# Nanobody mutations against a polymerase beta nucleotidyltransferase domain-containing protein

Target, from the Bacteroidota/Chlorobiota group: MILSDTEKENIIRVISRKIDGRLKIFIYGSRIRNIASKESDIDILILSEKTISNEAIRKIKIELSESLGGTKIDIVQSTFDSKSPFVQLIEDDAVLIWERT

Starting nanobody: QVQLVETGGGLVQAGGSLRLSCAASGNISDIYFIGWFRQAPGKQRELVAAIRGEYIRFYADSVKGRFTISRDNTKGSVYLQMNSLKPEDTAVYYCAAVRASNLNSPYIYWGRGTQVTVSS

This is the structural model for those sequences.
């Protein structure tokens, strides 16, 4: 995974303090594959107890991008009870970086 | 208002290949994923493959290694190359576009579908 320990810690800190309850944070996309660079987007999947508001997502993206040198942050979200087939497909190709029960 | 038009379906022998195309038009600026679903008679519609951007591609386990999703950057078309086809792949294949990054209640635009029939 092309993501430093410091970058992972920043991602976890910014997301986890804004979201209550059960939470999982995954990285997916080019950063997991051998085709990414440090300039590549950071693709994040969040699984949470409740849907996260659009405003909260926007604030998370802004804060993360600023702390990570202006890198574009992309967030998809779902809840643990989701029936969406897209969640399963993303999760199968993702790396869990942090969770809270 | 997104319109999706599928082409490339047909009848093929088992082991054969088909290439499906999806042309998307309308207000497509907010499309997050484009993908292919299929529905066999009497079964629920299932996601087969999806694409986002240059690097993100997903496949159902049943088609991994046989199907390839791709995009033509010059035309904006999305393709599904289907190789080593099996009778179990027989279905109506739908192009679908997902507008939102919240996957709990995705707004999905659907094409009209194209029939793929794989004979033994």
């Amino acid at each position: 995974m092309i993501l430093s320990d410091t970058e992972k810690e920043n991602i976890i800190r910014v997301i986890s303090r804004k979201i209550d309850g059960r939470l999982k944070i995954f990285i997916y996309g080019s950063r997991i594959r051998n085709i990414a660079s440090k300039e590549s987007d950071i693709d994040i999947l969040i699984l949470s107890e409740k849907t996260i508001s659009n405003e909260a997502i926007r604030k998370i993206k802004i804060e993360l991008s600023e702390s990570l040198g202006g890198t574009k942050i992309d967030i998809v979200q779902s809840t643990f009870d989701s029936k969406s087939p897209f969640v399963q497909l993303i999760e199968d190709d993702a790396v869990l970086i942090w969770e809270r029960t | 208002q997104v319109q999706l038009v599928e082409t490339g379906g047909g009848l093929v022998q088992a082991g054969g290949s088909l290439r499906l195309s999806c042309a998307a038009s309308g207000n497509i600026s907010d499309i997050y994923f484009i993908g292919w679903f299929r529905q066999a008679p009497g079964k629920q519609r299932e996601l087969v493959a999806a694409i986002r951007g240059e690097y993100i591609r997903f496949y159902a386990d049943s088609v991994k290694g046989r199907f390839t999703i791709s995009r033509d950057n010059t035309k904006g078309s999305v393709y599904l190359q289907m190789n080593s086809l099996k009778p179990e792949d027989t279905a109506v294949y739908y192009c679908a576009a997902v507008r939102a990054s919240n996957l709990n209640s995705p707004y999905i635009y659907w094409g009209r579908g194209t029939q793929v029939t794989v004979s033994s």

The target site includes a hydrophobic helical patch (P85, F86, V87, L89, I90), a strand running from D74 to T79, and nearby Y28 and D43. Both chains are numbered sequentially, without an antibody scheme.

All structures here are predicted, and the binding outcomes are computed from their interfaces rather than measured. Each candidate is compared with the reference, the best design so far. Residues belong to the nanobody unless marked as the target's.

## What happens with Y to K at position 32, S to E at 101 and N to Y at 102?

Prediction: Binding is about unchanged, so the starting design remains the reference. In CDR1, K32 gives up the tyrosine's hydrogen bond to target D74 and lies near the like-charged target K61. In CDR3, E101 keeps its backbone bond to target Q77, and Y102 adds hydrogen bonds to target I52 and N54, while N104 loses target T79. Gains and losses may cancel.

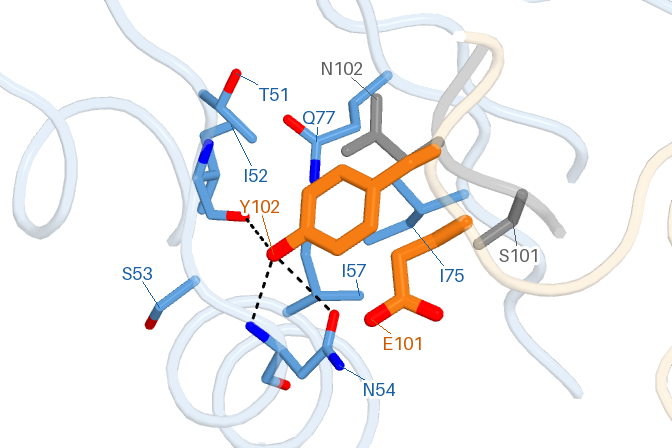
N to Y at 102 and S to E at 101 near target N54, I57 and Q77, with old side chains gray, new ones orange and target residues blue. Here and below, any dashes link polar atoms that lie close in one sampled model; the text counts only contacts that most of the models share.

## How does V to L at position 98 fare?

Prediction: It ranks about level and is not kept. Either CDR3 side chain packs against target F86, suggesting room for a slightly larger aliphatic residue but no benefit.

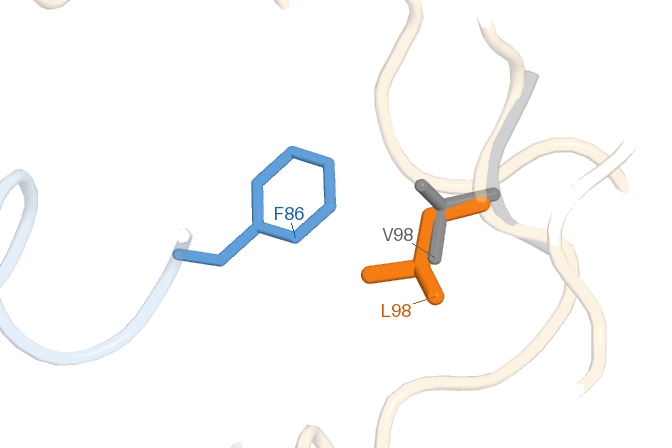
V to L at 98 beside target F86.

## What about Y to V at position 55, F to R at 58 and L to I at 103?

Prediction: This candidate binds more weakly in the model, with no reliable placement. In the reference, CDR2's Y55 touches target S30 and I35, F58 covers target L89 and I90, and L103 meets target F86 and V87. Putting a charge against hydrophobic surface may hurt, but no mutation is isolated.

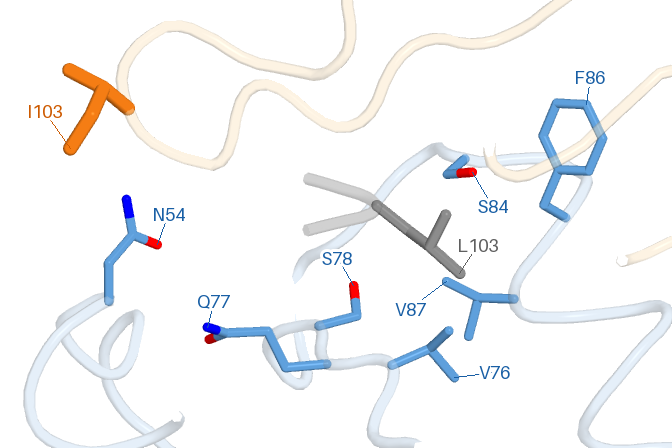
L to I at 103, overlaid on the earlier pose, near target Q77, F86 and V87.

## What follows from R to D at position 57, S to P at 101 and L to I at 103?

Prediction: The candidate ranks far lower, and its pose is uncertain. CDR2's R57 only grazes the target, but S101 and L103 both pair their backbones with target Q77. Proline lacks an amide hydrogen and restricts the backbone, so it could disrupt that pairing.

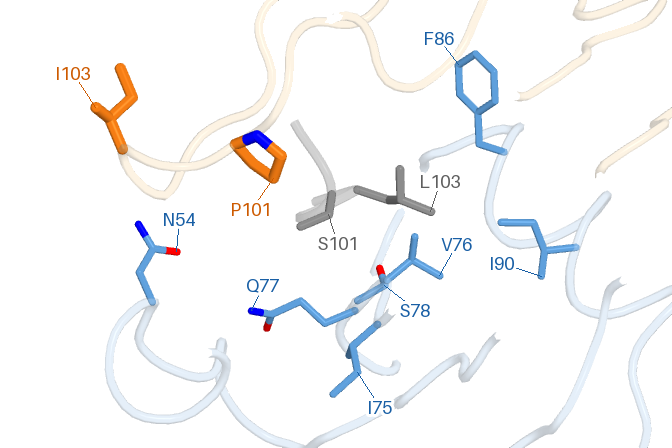
L to I at 103 and S to P at 101, overlaid on the earlier pose, near target V76, Q77 and F86.

## How does N to R at position 104 compare?

Prediction: It comes out behind, without a dependable pose. CDR3's N104 hydrogen-bonds to target T51, S78 and T79. Arginine is probably too long for these close polar contacts, and its charge may also be unwelcome.

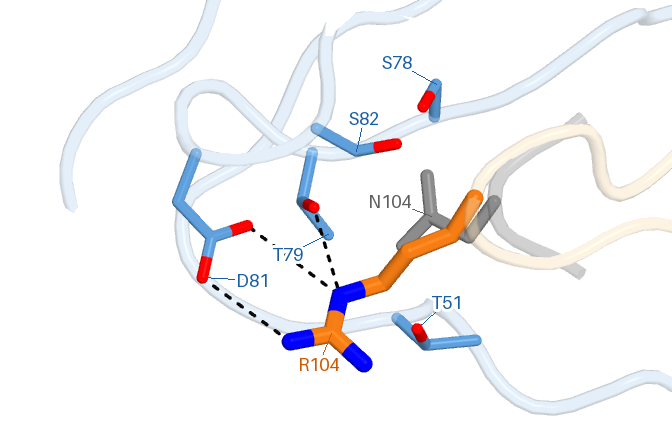
N to R at 104 near target T51, S78 and T79.

## What about F to L at position 33, I to F at 56 and L to E at 103?

Prediction: Predicted binding is greatly reduced, and no pose is convincing. CDR1's F33 and CDR3's L103 both lie against target F86, while CDR2's I56 meets target Y28 and G29. Shrinking one hydrophobic contact and charging another plausibly undermines the packing around target F86.

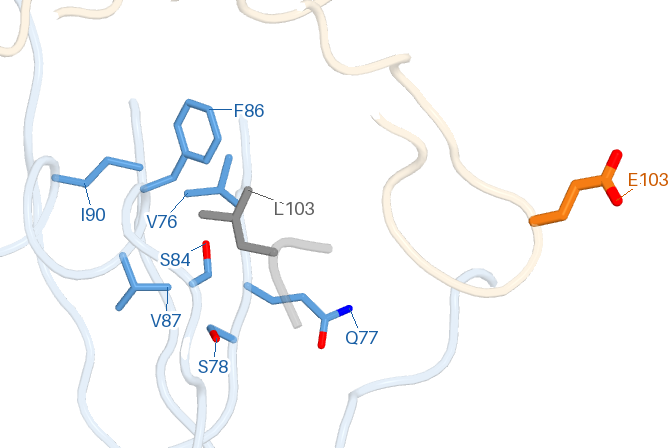
L to E at 103, overlaid on the earlier pose, near target V76, F86 and V87.

## What does Y to R at position 59 do?

Prediction: The candidate is predicted to bind more tightly and becomes the reference. CDR2's Y59 brushes target L89, whereas R59 has no consistent partner. The pose shifts, bringing I108 onto target F86 and taking framework L47 off it. These contacts do not clearly explain the gain.

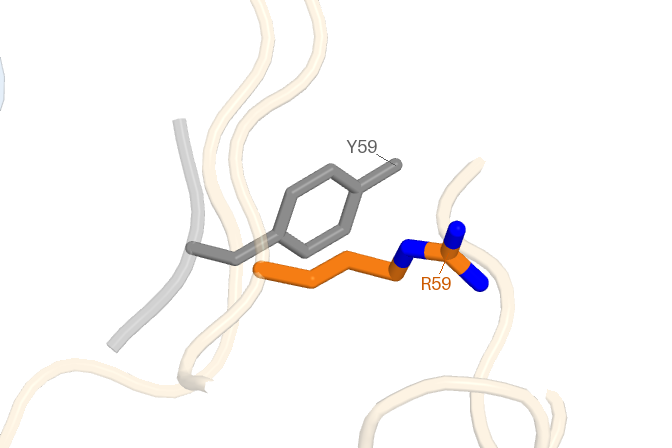
Y to R at 59, with no target residue close enough to draw.

## How do I to F at position 56, A to W at 96 and S to D at 101 fare?

Prediction: They come out far behind, with the placement unresolved. I56 has no stable contact in this reference, but A96, at the base of CDR3, touches target F86. Tryptophan may crowd that spot, though the other mutations could contribute.

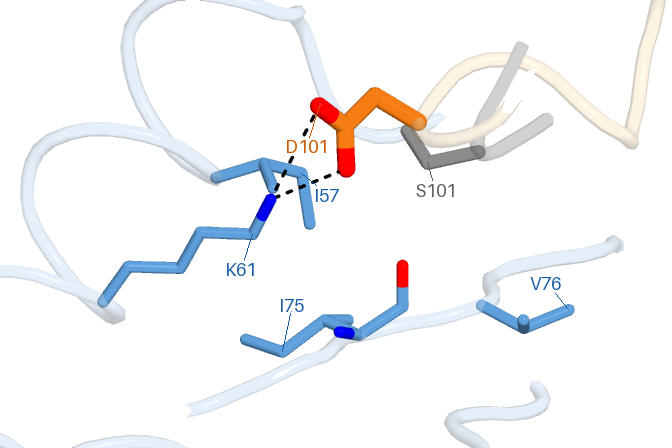
S to D at 101 near target I57, K61 and V76.

## What happens with I to T at position 56 and Y to D at 107?

Prediction: This pair ranks much lower and yields no trustworthy pose. Neither I56 nor CDR3's Y107 steadily touches the target in the reference, so contacts leave the drop unexplained.

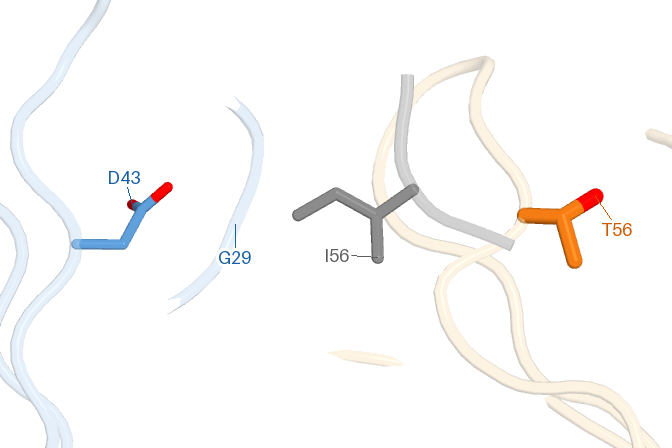
I to T at 56, overlaid on the earlier pose, near target G29 and D43.

## What about A to L at position 96 and N to D at 102?

Prediction: Modelled binding is far weaker, and the pose is in doubt. Leucine adds bulk where A96 meets target F86, and aspartate adds charge where N102 rests on target Q77. Crowding at 96 would fit the tryptophan result too, but neither replacement is tested alone.

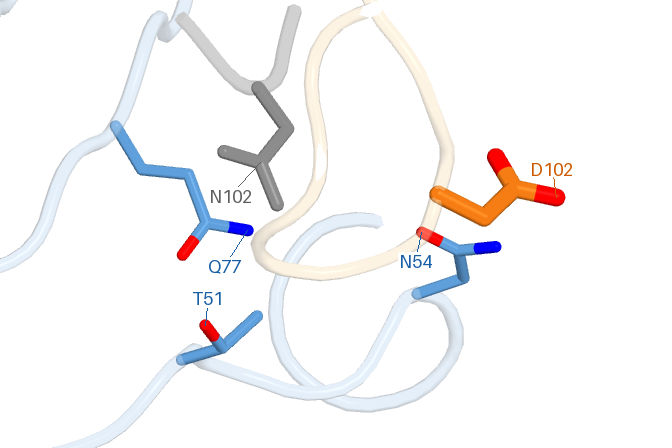
N to D at 102, overlaid on the earlier pose, near target T51, N54 and Q77.

## How does N to D at position 104 compare?

Prediction: The ranking is essentially the same, and the reference stands. D104 keeps the hydrogen bond to target S78 and trades the one to target T79's backbone for target S82. Unlike arginine, aspartate preserves asparagine's short reach, which seems to suit these hydroxyl groups.

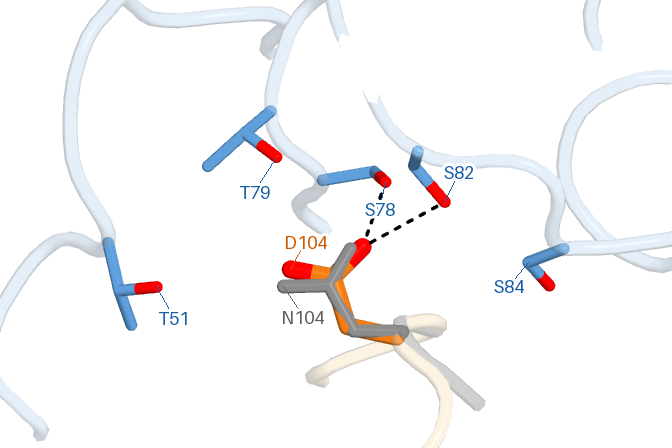
N to D at 104 near target S78, T79 and S82.

## What follows from Y to K at position 32, R to K at 52 and Y to R at 55?

Prediction: Predicted binding is improved, and all three carry forward. The pose shifts, and K32 forms a salt bridge with target D74 where tyrosine made a hydrogen bond. CDR2's K52 retains arginine's bridges to target D43 and D74 and also packs against target Y28. Position 55 has no lasting contact before or after, while L47 returns to target P85 and F86. Better charge pairing may help, although K32 found no such bridge in the first candidate.

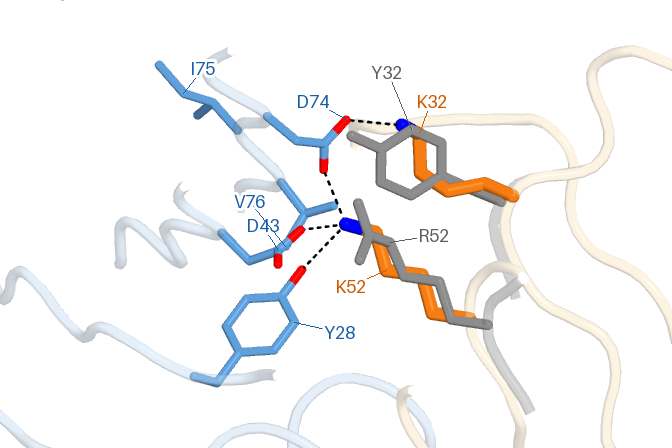
R to K at 52 and Y to K at 32 near target Y28, D43 and D74.

## What happens with K to R at position 52, R to Y at 55 and I to T at 56?

Prediction: The candidate falls far behind. R52 keeps both salt bridges and Y55 finds no regular partner, but T56 loses isoleucine's packing against target Y28 and G29. K32 and F33 also leave target V76. Since R52 and Y55 appear in earlier references, the smaller, polar T56 is a reasonable but unproven suspect.

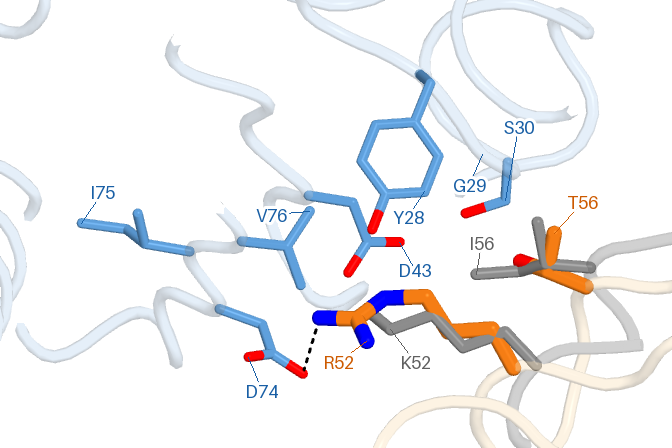
K to R at 52 and I to T at 56 near target Y28, G29, D43 and D74.

## How do F to L at position 58 and R to Y at 59 fare?

Prediction: The pair ranks higher and becomes the reference. L58 gives up target Y28 but still packs against target L89, I90 and D93, and I56 gains target D43. The restored Y59 only skims target L89, as R59 does in the preceding reference. Leucine may fit the helix better, though its effect is not separated from the reversal at 59.

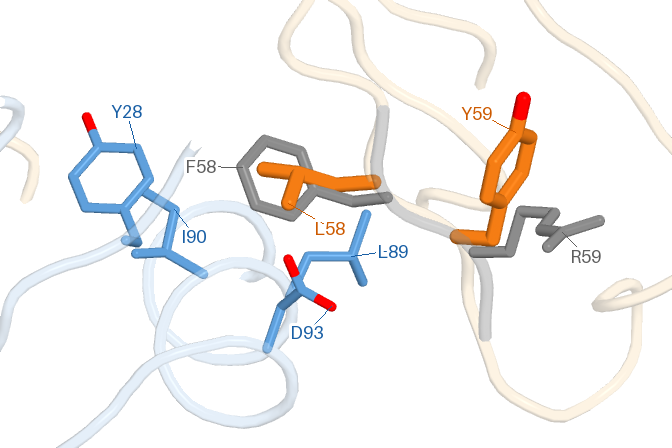
F to L at 58 and R to Y at 59 near target Y28, L89, I90 and D93.

## What about I to M at position 34, V to I at 98 and S to P at 105?

Prediction: Computed binding is much weaker. Positions 34 (CDR1) and 105 (CDR3) make no steady target contact either way, and I98 still meets target F86. However, S101 loses its backbone bond to target Q77, N102 leaves that residue, and L103 leaves target V76. The mutations, perhaps especially the proline, may reshape CDR3.

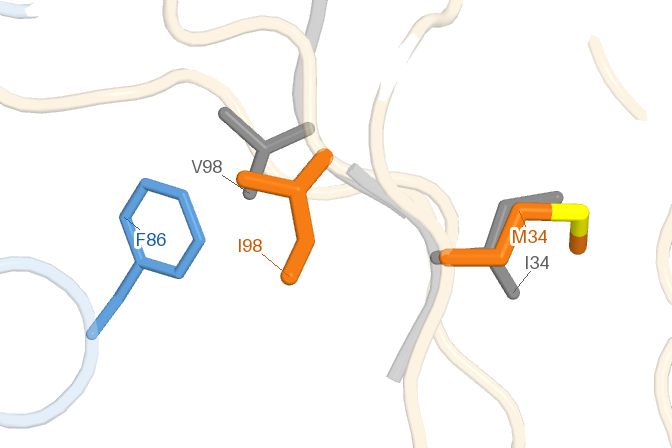
V to I at 98 and I to M at 34, with target F86.

## What follows from I to M at position 34, R to Y at 55 and N to D at 104?

Prediction: This candidate ranks lower and is not kept. M34 stays off the target, Y55 gains target I35, and D104 holds its hydrogen bonds to target S78 and T79 while adding target S82. K52 loses target Y28. Aspartate alone was neutral earlier, which points tentatively to the other mutations, but the contacts give no clear cause.

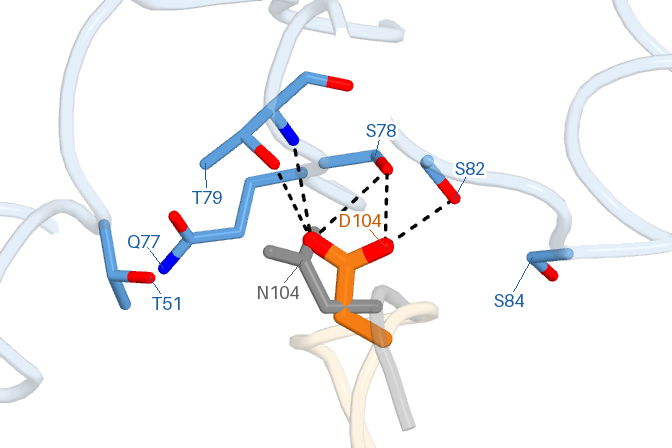
N to D at 104 near target S78, T79 and S82.

## Which design ranks highest overall?

The best design carries Y to K at position 32, R to K at 52, Y to R at 55 and F to L at 58. It ranks far above the start, with a confidently predicted interface.

Final sequence: QVQLVETGGGLVQAGGSLRLSCAASGNISDIKFIGWFRQAPGKQRELVAAIKGERIRLYADSVKGRFTISRDNTKGSVYLQMNSLKPEDTAVYYCAAVRASNLNSPYIYWGRGTQVTVSS

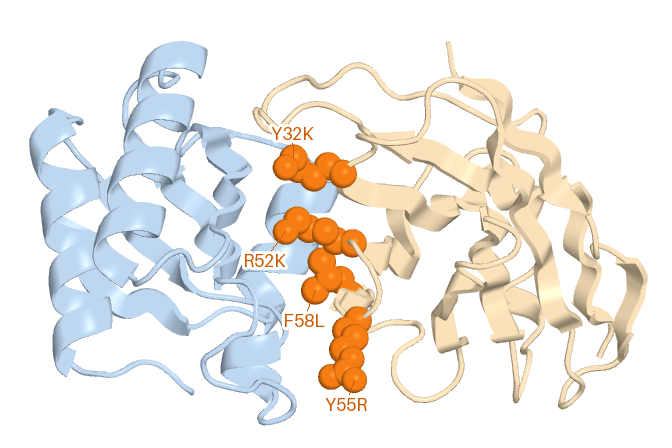
The final complex, with the target pale blue, the nanobody pale orange and side chains that differ from the start as orange spheres.

## What does this target want from a binder?

The predictions favor hydrophobic cover for the target's helical patch. F33, F37, L47, A50 and V98 surround target F86, L58 meets target L89 and I90, and L103 meets target V76 and V87. They also favor positive side chains at 32 and 52 facing the target's D74 and D43, both lysines in the best design. Along the target strand, they favor backbone pairing from 101 and 103 to target Q77, and a short polar residue at 104 for target S78 and T79.

The clearest thing to avoid is arginine at 104. Candidates that replace I56 or L103, enlarge A96, or put proline at 101 or 105 also rank lower, though each includes other mutations, so those warnings are less certain.